# Nanobody edits against a pyridoxamine 5-phosphate oxidase-related protein

The target is the pyridoxamine 5-phosphate oxidase-related FMN-binding protein from Deltaproteobacteria bacterium.

Target sequence: MKRECLTKAAVLAEKGAYLLVTTAASNGYPHVAPAARLRLSSNEERVAVDAWFCPGTLENLKENEKVDLVVWDSTLDEGYQLLGKCQGVEDLALLNGYDASLSEKAGLPEVERRIQIRIEKVIPFQRGSHTDQEEC

Starting nanobody, numbered sequentially along the chain: QVQLVESGGGLVQAGGSLRLSCAASGFTFRIWQMAWYRQAPGKEREWVAAISSNGGDTKYADSVKGRFTISRDNAKNTVYLQMNSLKPEDTAVYYCYVRLDRGYWGQGTQVTVSA

A model of the two together, with the target as the first chain:
């Protein structure tokens, strides 16, 4: 996997492209949730995204670590699929001492989860005459 | 089925030590953040410590910093709480916690610290 393509995807997301997290249930059904703040690590082909209220994604990640991050800008007709495996799911509020027990009893708002992914493959795509046949 | 099973609690004199364990099953343990909470009689359950999925980041409540250490063994699907320099105010039921699609709690293990 070429780091240049990963960098291009991160730049596109920073400029406001759609960012979606796709996971799969054990029965094969995909689930898609919006995500934000695609962060590229300096040297490990790891990325992180933040997801607000994503219980379907978290349900799938309980037993299936495979993830497809989709970055798509319809104005530029430029997109990337970032295929990888979840390496960690962190509850940022819990690491800062937030009492998560109350959120379940009182219906408190879901806190953001940081999903860390090791990217194994990047597939650029567009709606035009090009297809998503070529890895980058 | 998600299960968290705590062990290692008991009666100990002030200044003593205990090591709690939480065995986890029913989910991919190694990718999830884990935490310990405790609840003293008549009080609300309170956060004690948390550890990131790979064990690289840990956080502690101020009341236990320097005395308690959270750790994990991802090969054994187990999270630990080493409790040193125990005080009577550490007396509580200690709970293992994971937040997957929703929060899951263990049954708890009793820690009693006598003066």
């Amino acid at each position: 996997m070429k780091r240049e393509c990963l960098t291009k995807a991160a730049v596109l997301a920073e400029k406001g492209a759609y960012l979606l997290v796709t996971t799969a249930a054990s029965n094969g059904y995909p689930h898609v949730a919006p995500a934000a703040r695609l962060r590229l690590s300096s040297n490990e082909e790891r990325v992180a995204v933040d997801a607000w209220f994503c219980p379907g994604t978290l349900e799938n990640l309980k037993e299936n670590e495979k993830v497809d991050l989709v970055v798509w800008d319809s104005t530029l007709d430029e997109g990337y699929q970032l295929l990888g495996k979840c390496q960690g799911v962190e509850d940022l509020a819990l690491l800062n001492g937030y009492d998560a027990s109350l959120s379940e009893k009182a219906g408190l708002p879901e806190v953001e989860r940081r999903i860390q992914i090791r990217i194994e493959k990047v597939i650029p795509f567009q709606r035009g005459s090009h297809t998503d046949q070529e890895e980058c | 089925q998600v299960q968290l099973v705590e062990s290692g609690g008991g009666l100990v004199q002030a200044g003593g030590s205990l090591r709690l364990s939480c065995a986890a099953s029913g989910f991919t343990f190694r990718i999830w953040q884990m935490a310990w909470y405790r609840q003293a009689p008549g009080k609300e359950r309170e956060w004690v410590a948390a550890i990131s999925s790979n064990g690289g980041d840990t956080k502690y409540a101020d009341s236990v910093k320097g005395r308690f250490t959270i750790s994990r063994d991802n090969a054994k699907n187990t999270v630990y709480l080493q409790m040193n320099s125990l005080k009577p105010e550490d007396t509580a039921v200690y709970y293992c916690y994971v937040r997957l699609d929703r929060g899951y709690w263990g049954q708890g293990t009793q820690v009693t610290v006598s003066a």

All structures and binding outcomes here come from computation, not measurement.

## Leu100Tyr

In the binder's CDR3, Leu100 rests against target Lys62 and hydrogen-bonds through its backbone to target Arg113. Relative to the baseline, here the starting design, Leu100Tyr is predicted to be detrimental to binding. The candidate has no reliable pose, perhaps because the ring is too bulky.

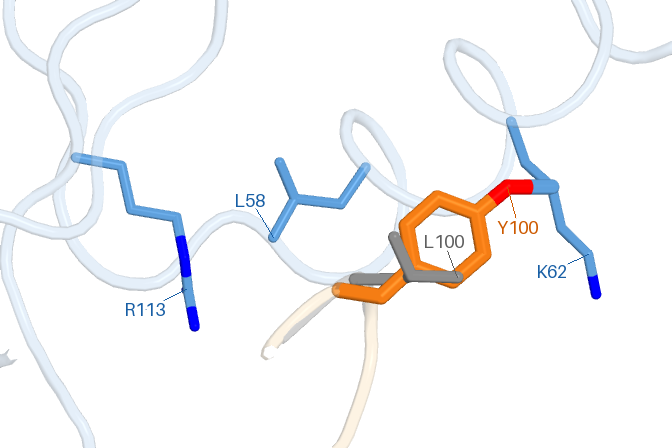
Leu100Tyr, with the old side chain gray, the new one orange, and target Leu58, Lys62 and Arg113 blue. In every panel, a dashed line is a polar contact in that particular model; the text counts only contacts that most of the models share.

## Trp32Glu

Trp32 in CDR1 lies against target Leu58, Leu61, Lys62 and Val89. Trp32Glu is likely a large setback. No dependable binding arrangement emerges, which suggests that a carboxylate is a poor match for this mostly nonpolar patch.

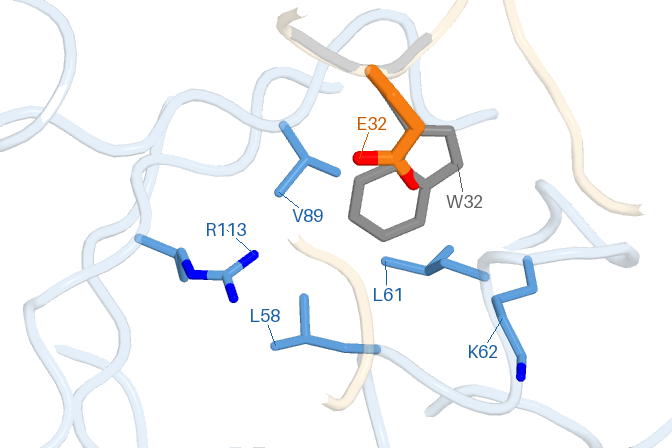
Trp32Glu overlaid on the baseline pose, with target Leu58, Leu61, Lys62 and Val89.

## Trp32Ile

Isoleucine offers the same patch a smaller hydrophobic side chain. With Trp32Ile, the binder is predicted to rank far below the baseline. Its placement is again uncertain, so hydrophobicity alone seems unable to replace the broad indole ring.

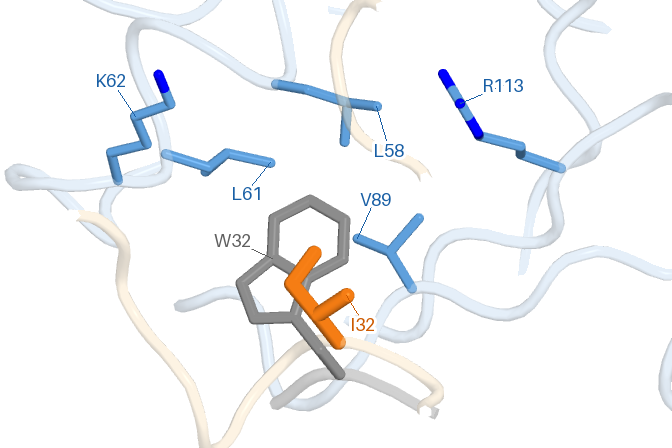
Trp32Ile with target Leu58, Leu61, Lys62 and Val89.

## Gln33Ala

Gln33 in CDR1 hydrogen-bonds to the backbone of target Val89 and Asp91 and contacts Glu90, Asp91, Leu94 and Leu95. Gln33Ala moves predicted binding upward and becomes the baseline.

Alanine only grazes target Val89 and Leu94. Binder Trp47 gains a hydrogen bond to the target's Leu94 backbone, although some other contacts lapse, including binder Arg99's salt bridge to target Glu110. Glutamine may be too long to sit comfortably here.

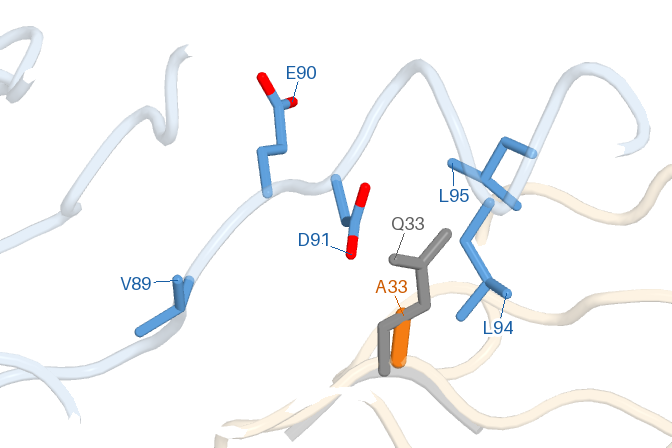
Gln33Ala with target Val89, Glu90, Asp91, Leu94 and Leu95.

## Trp32Glu alongside Ala33

Glutamate again replaces the tryptophan covering the target's Leu58 and Leu61 patch. Relative to the new baseline, the edit is predicted to be highly detrimental to binding. The pose is unresolved, suggesting that the ring remains necessary.

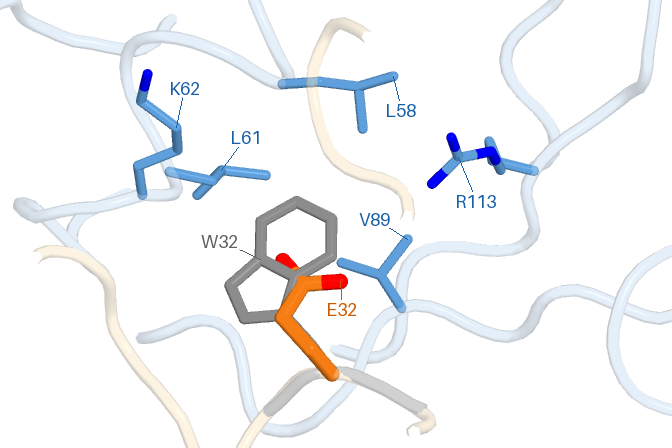
Trp32Glu overlaid on the Ala33 baseline pose, with target Leu58, Leu61, Lys62 and Val89.

## Ser53Arg

Ser53 in CDR2 brushes target Gln87 and Gly88. Ser53Arg is likely a setback. Arginine hydrogen-bonds to the target's Gln116 and Gln87 backbone but approaches its Arg46, while binder Trp32 loses its packing against target Lys62. Repulsion between the arginines may outweigh the added bonds.

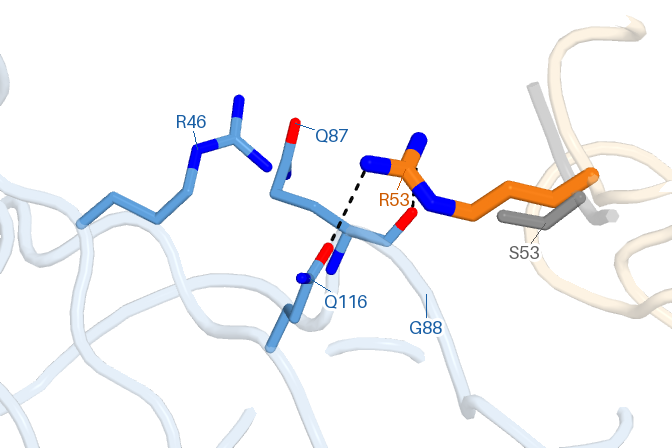
Ser53Arg with target Arg46, Gln87, Gly88 and Gln116.

## Tyr97Ser

Tyr97 in CDR3 sits against target Leu94 and Ala100. With Tyr97Ser, the binder is expected to rank below the baseline. Serine makes no lasting target contact, and among other shifts, binder Thr28 and Tyr37 lose hydrogen bonds to the target backbone. Removing the ring probably leaves a gap.

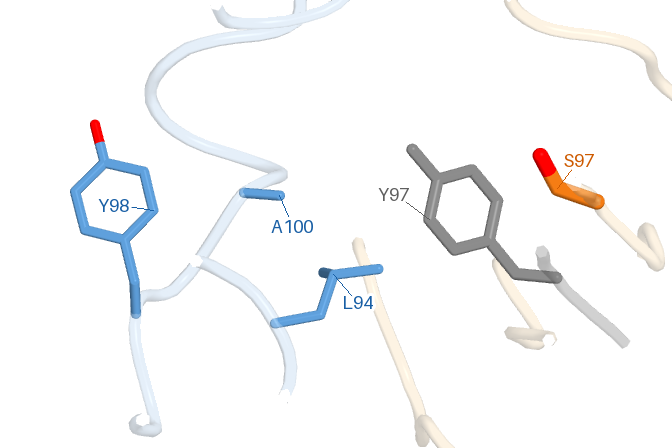
Tyr97Ser with target Leu94, Tyr98 and Ala100.

## Arg30Ala

Arg30 in CDR1 forms a salt bridge with target Glu65. Arg30Ala moves predicted binding in neither direction, so the baseline stays. Alanine merely skims target Gln87. The bridge apparently adds little, as is common when charges must shed water to pair.

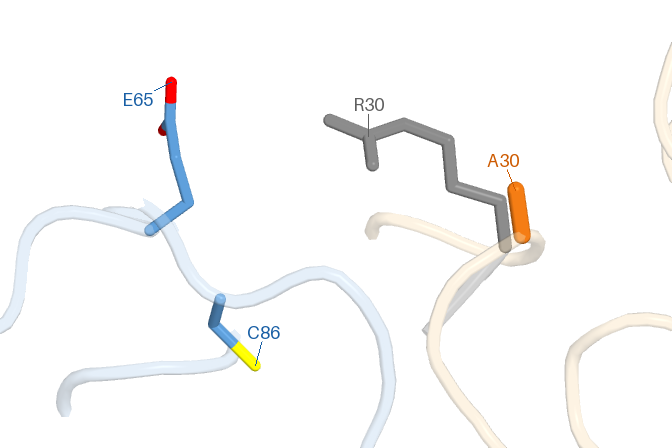
Arg30Ala with target Glu65 and Cys86.

## Arg30Pro

Proline replaces the same arginine, the partner of target Glu65. Arg30Pro is likely an improvement and is carried forward.

Proline hardly reaches target Gln87, but binder Thr28 gains a hydrogen bond to the target's Leu61 backbone and settles against its Lys62 and Glu63. Since alanine brings no gain, the benefit plausibly comes from proline's ring restricting the loop to a useful shape.

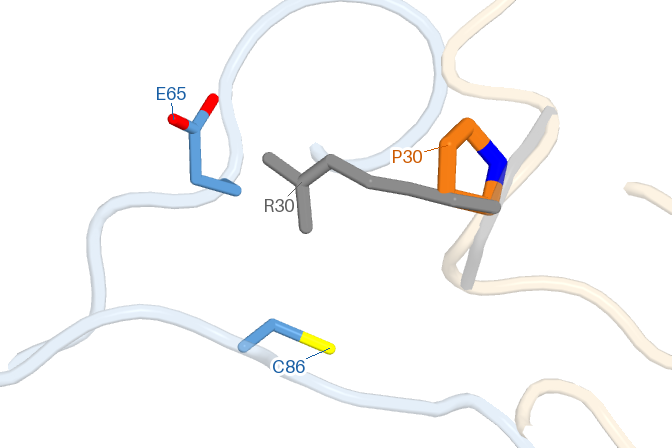
Arg30Pro with target Glu65 and Cys86.

## Ala35Pro

Ala35, at the end of CDR1, contacts target Leu94. With Ala35Pro, the binder is predicted to rank far below the baseline. Proline keeps that contact, but binder Tyr37 and Arg99 lose their packing against target Leu94 and Tyr98, respectively. Lacking a backbone NH, proline may distort the binder's strand.

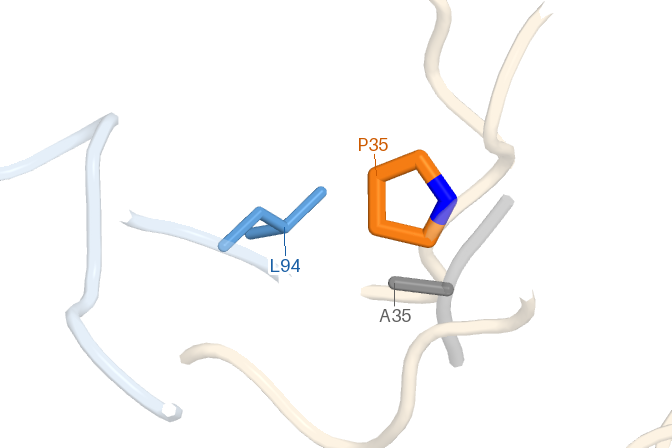
Ala35Pro with target Leu94.

## Ala33Asn

Binder Ala33 has only glancing contact with target Val89, Glu90, Asp91 and Leu94. Ala33Asn shifts predicted binding upward, and this candidate becomes the baseline.

Asparagine hydrogen-bonds to the target's Glu90 and Asp91 backbone and rests against its Glu90 and Leu95. A short amide seems to reach these polar partners without crowding the site.

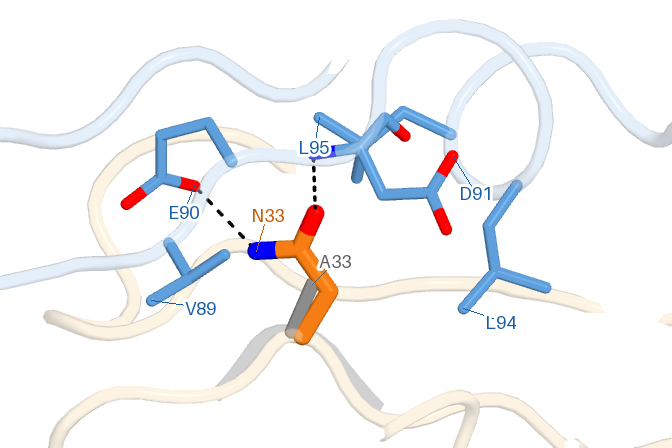
Ala33Asn with target Val89, Glu90, Asp91, Leu94 and Leu95.

## Asn33Gln

This edit lengthens the amide bonded to target Glu90 and Asp91, restoring the starting residue. Relative to the baseline, Asn33Gln is expected to be detrimental to binding. Glutamine bonds to the target backbone at Val89 and Asp91 but misses Glu90, and binder Tyr37 and Trp105 lose contacts. Side-chain length appears to matter even with the same functional group.

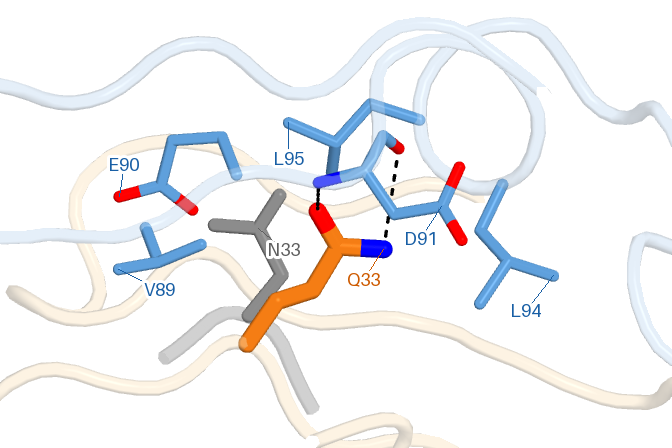
Asn33Gln with target Val89, Glu90, Asp91, Leu94 and Leu95.

## Ala35Ile

A branched side chain replaces the binder's Ala35 methyl group against target Leu94. Ala35Ile is likely a major setback. The candidate cannot be placed with confidence. Taken with the proline result, this suggests a tight space suited to a small residue.

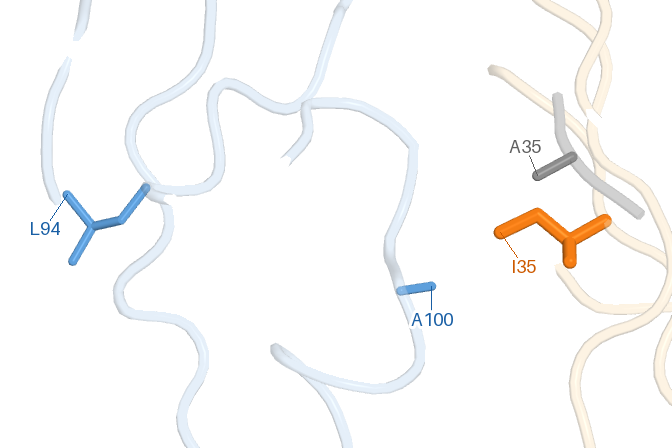
Ala35Ile with target Leu94 and Ala100.

## Tyr97Lys

In this baseline, binder Tyr97 contacts target Leu94 and Ala100 and hydrogen-bonds to Glu104. With Tyr97Lys, the binder is predicted to rank far below the baseline. Lysine forms a salt bridge with target Glu104, but the ring's packing disappears, and binder Tyr37 and Trp47 lose contacts with target Leu94. As with serine, lost nonpolar surface is the probable cost.

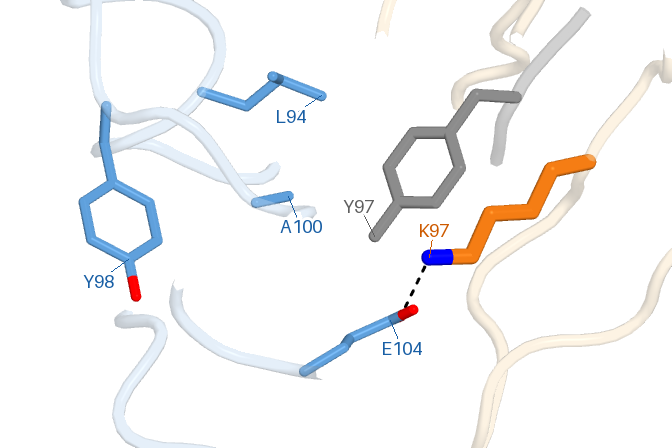
Tyr97Lys with target Leu94, Tyr98, Ala100 and Glu104.

## Asp57Asn

Asp57 in CDR2 has no persistent target contact. Asp57Asn sends predicted binding sharply downward. Asparagine grazes target Leu95, and binder Tyr37 gains a hydrogen bond to the target's Ala100 backbone, but binder Asn33 and Ser53 lose theirs to target Glu90. The effect seems indirect, as the edited residue's own contacts do not explain it.

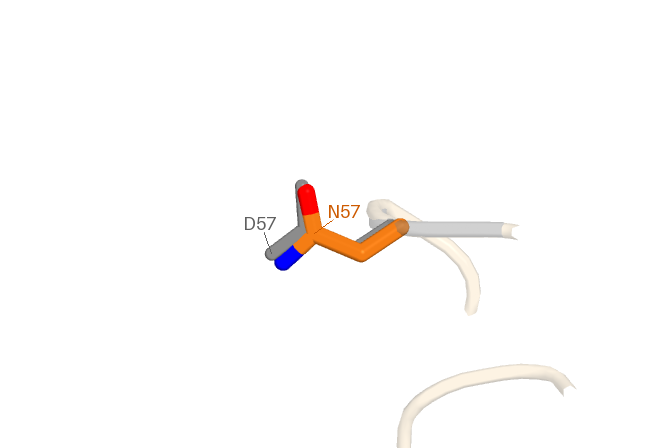
Asp57Asn, with no target residue near enough to draw.

## Leu100Tyr alongside Pro30 and Asn33

Binder Leu100 still touches target Lys62 and bonds through its backbone to target Arg113. Relative to this baseline, Leu100Tyr is predicted to be strongly detrimental to binding. Again no trustworthy pose results, consistent with a poor fit for the ring.

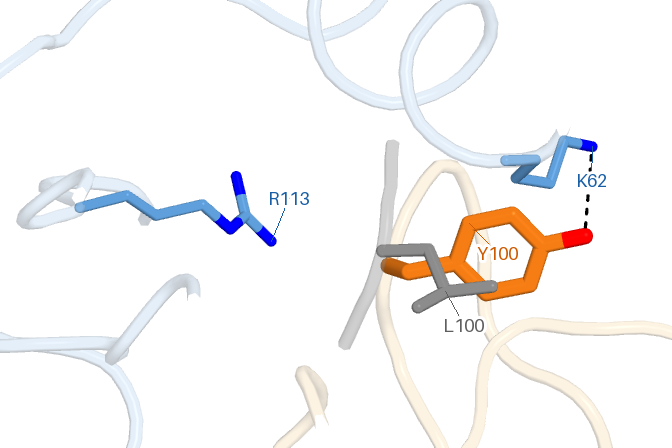
Leu100Tyr with target Lys62 and Arg113.

## Phe27Tyr

Phe27 in CDR1 lightly touches target Lys62. Phe27Tyr is likely a wash and is not kept. Tyrosine makes the same faint contact, while binder Trp105 loses its packing against target Glu104. The added hydroxyl apparently finds no useful partner.

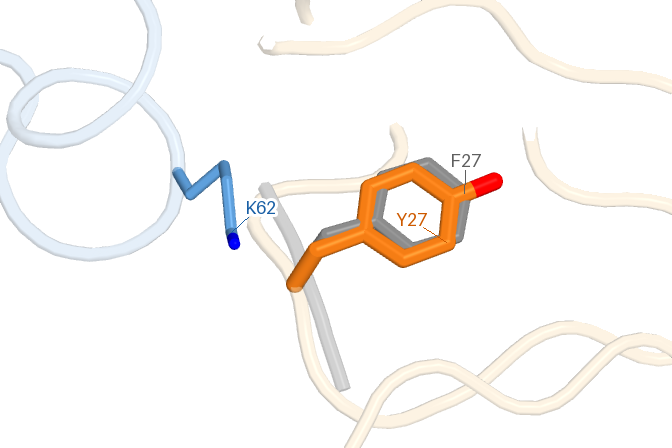
Phe27Tyr with target Lys62.

## The design with Arg30Pro and Gln33Asn

The best design carries Arg30Pro and Gln33Asn. It is predicted to bind far better than the start, and its interface is modelled with confidence.

Final sequence: QVQLVESGGGLVQAGGSLRLSCAASGFTFPIWNMAWYRQAPGKEREWVAAISSNGGDTKYADSVKGRFTISRDNAKNTVYLQMNSLKPEDTAVYYCYVRLDRGYWGQGTQVTVSA

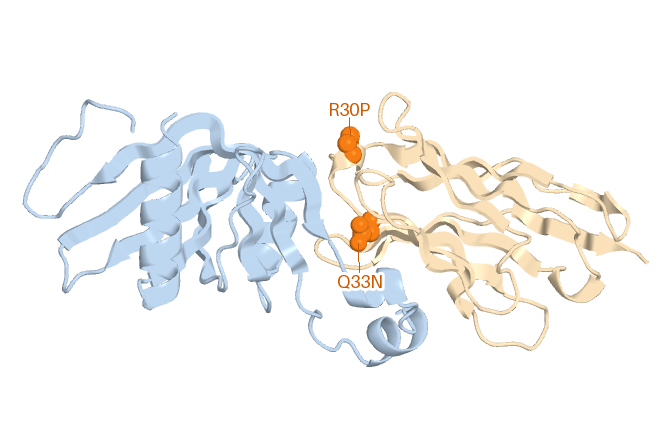
The final complex, with the target pale blue, the binder pale orange, and the Pro30 and Asn33 side chains as orange spheres.

## What this target wants from a binder

The predictions favor tryptophan at binder position 32, covering target Leu58, Leu61, Lys62 and Val89, and leucine at 100 beside target Lys62. Around target Leu94, they favor a small alanine at binder position 35 and an aromatic tyrosine at 97. Position 33 does best with a short amide that bonds to target Glu90, and position 30 with proline, probably for loop shape.

In the final model, binder Ile31 also pairs with the target's Val89 backbone, and binder Arg99 and Asp101 form salt bridges with target Asp91 and Lys62, respectively, though no candidate tests these positions.

The predictions argue against trading away the binder's rings at 32 or 97, and against glutamine at 33, proline or isoleucine at 35, arginine at 53 and tyrosine at 100. They also favor keeping binder Asp57, even though it has no steady contact with the target.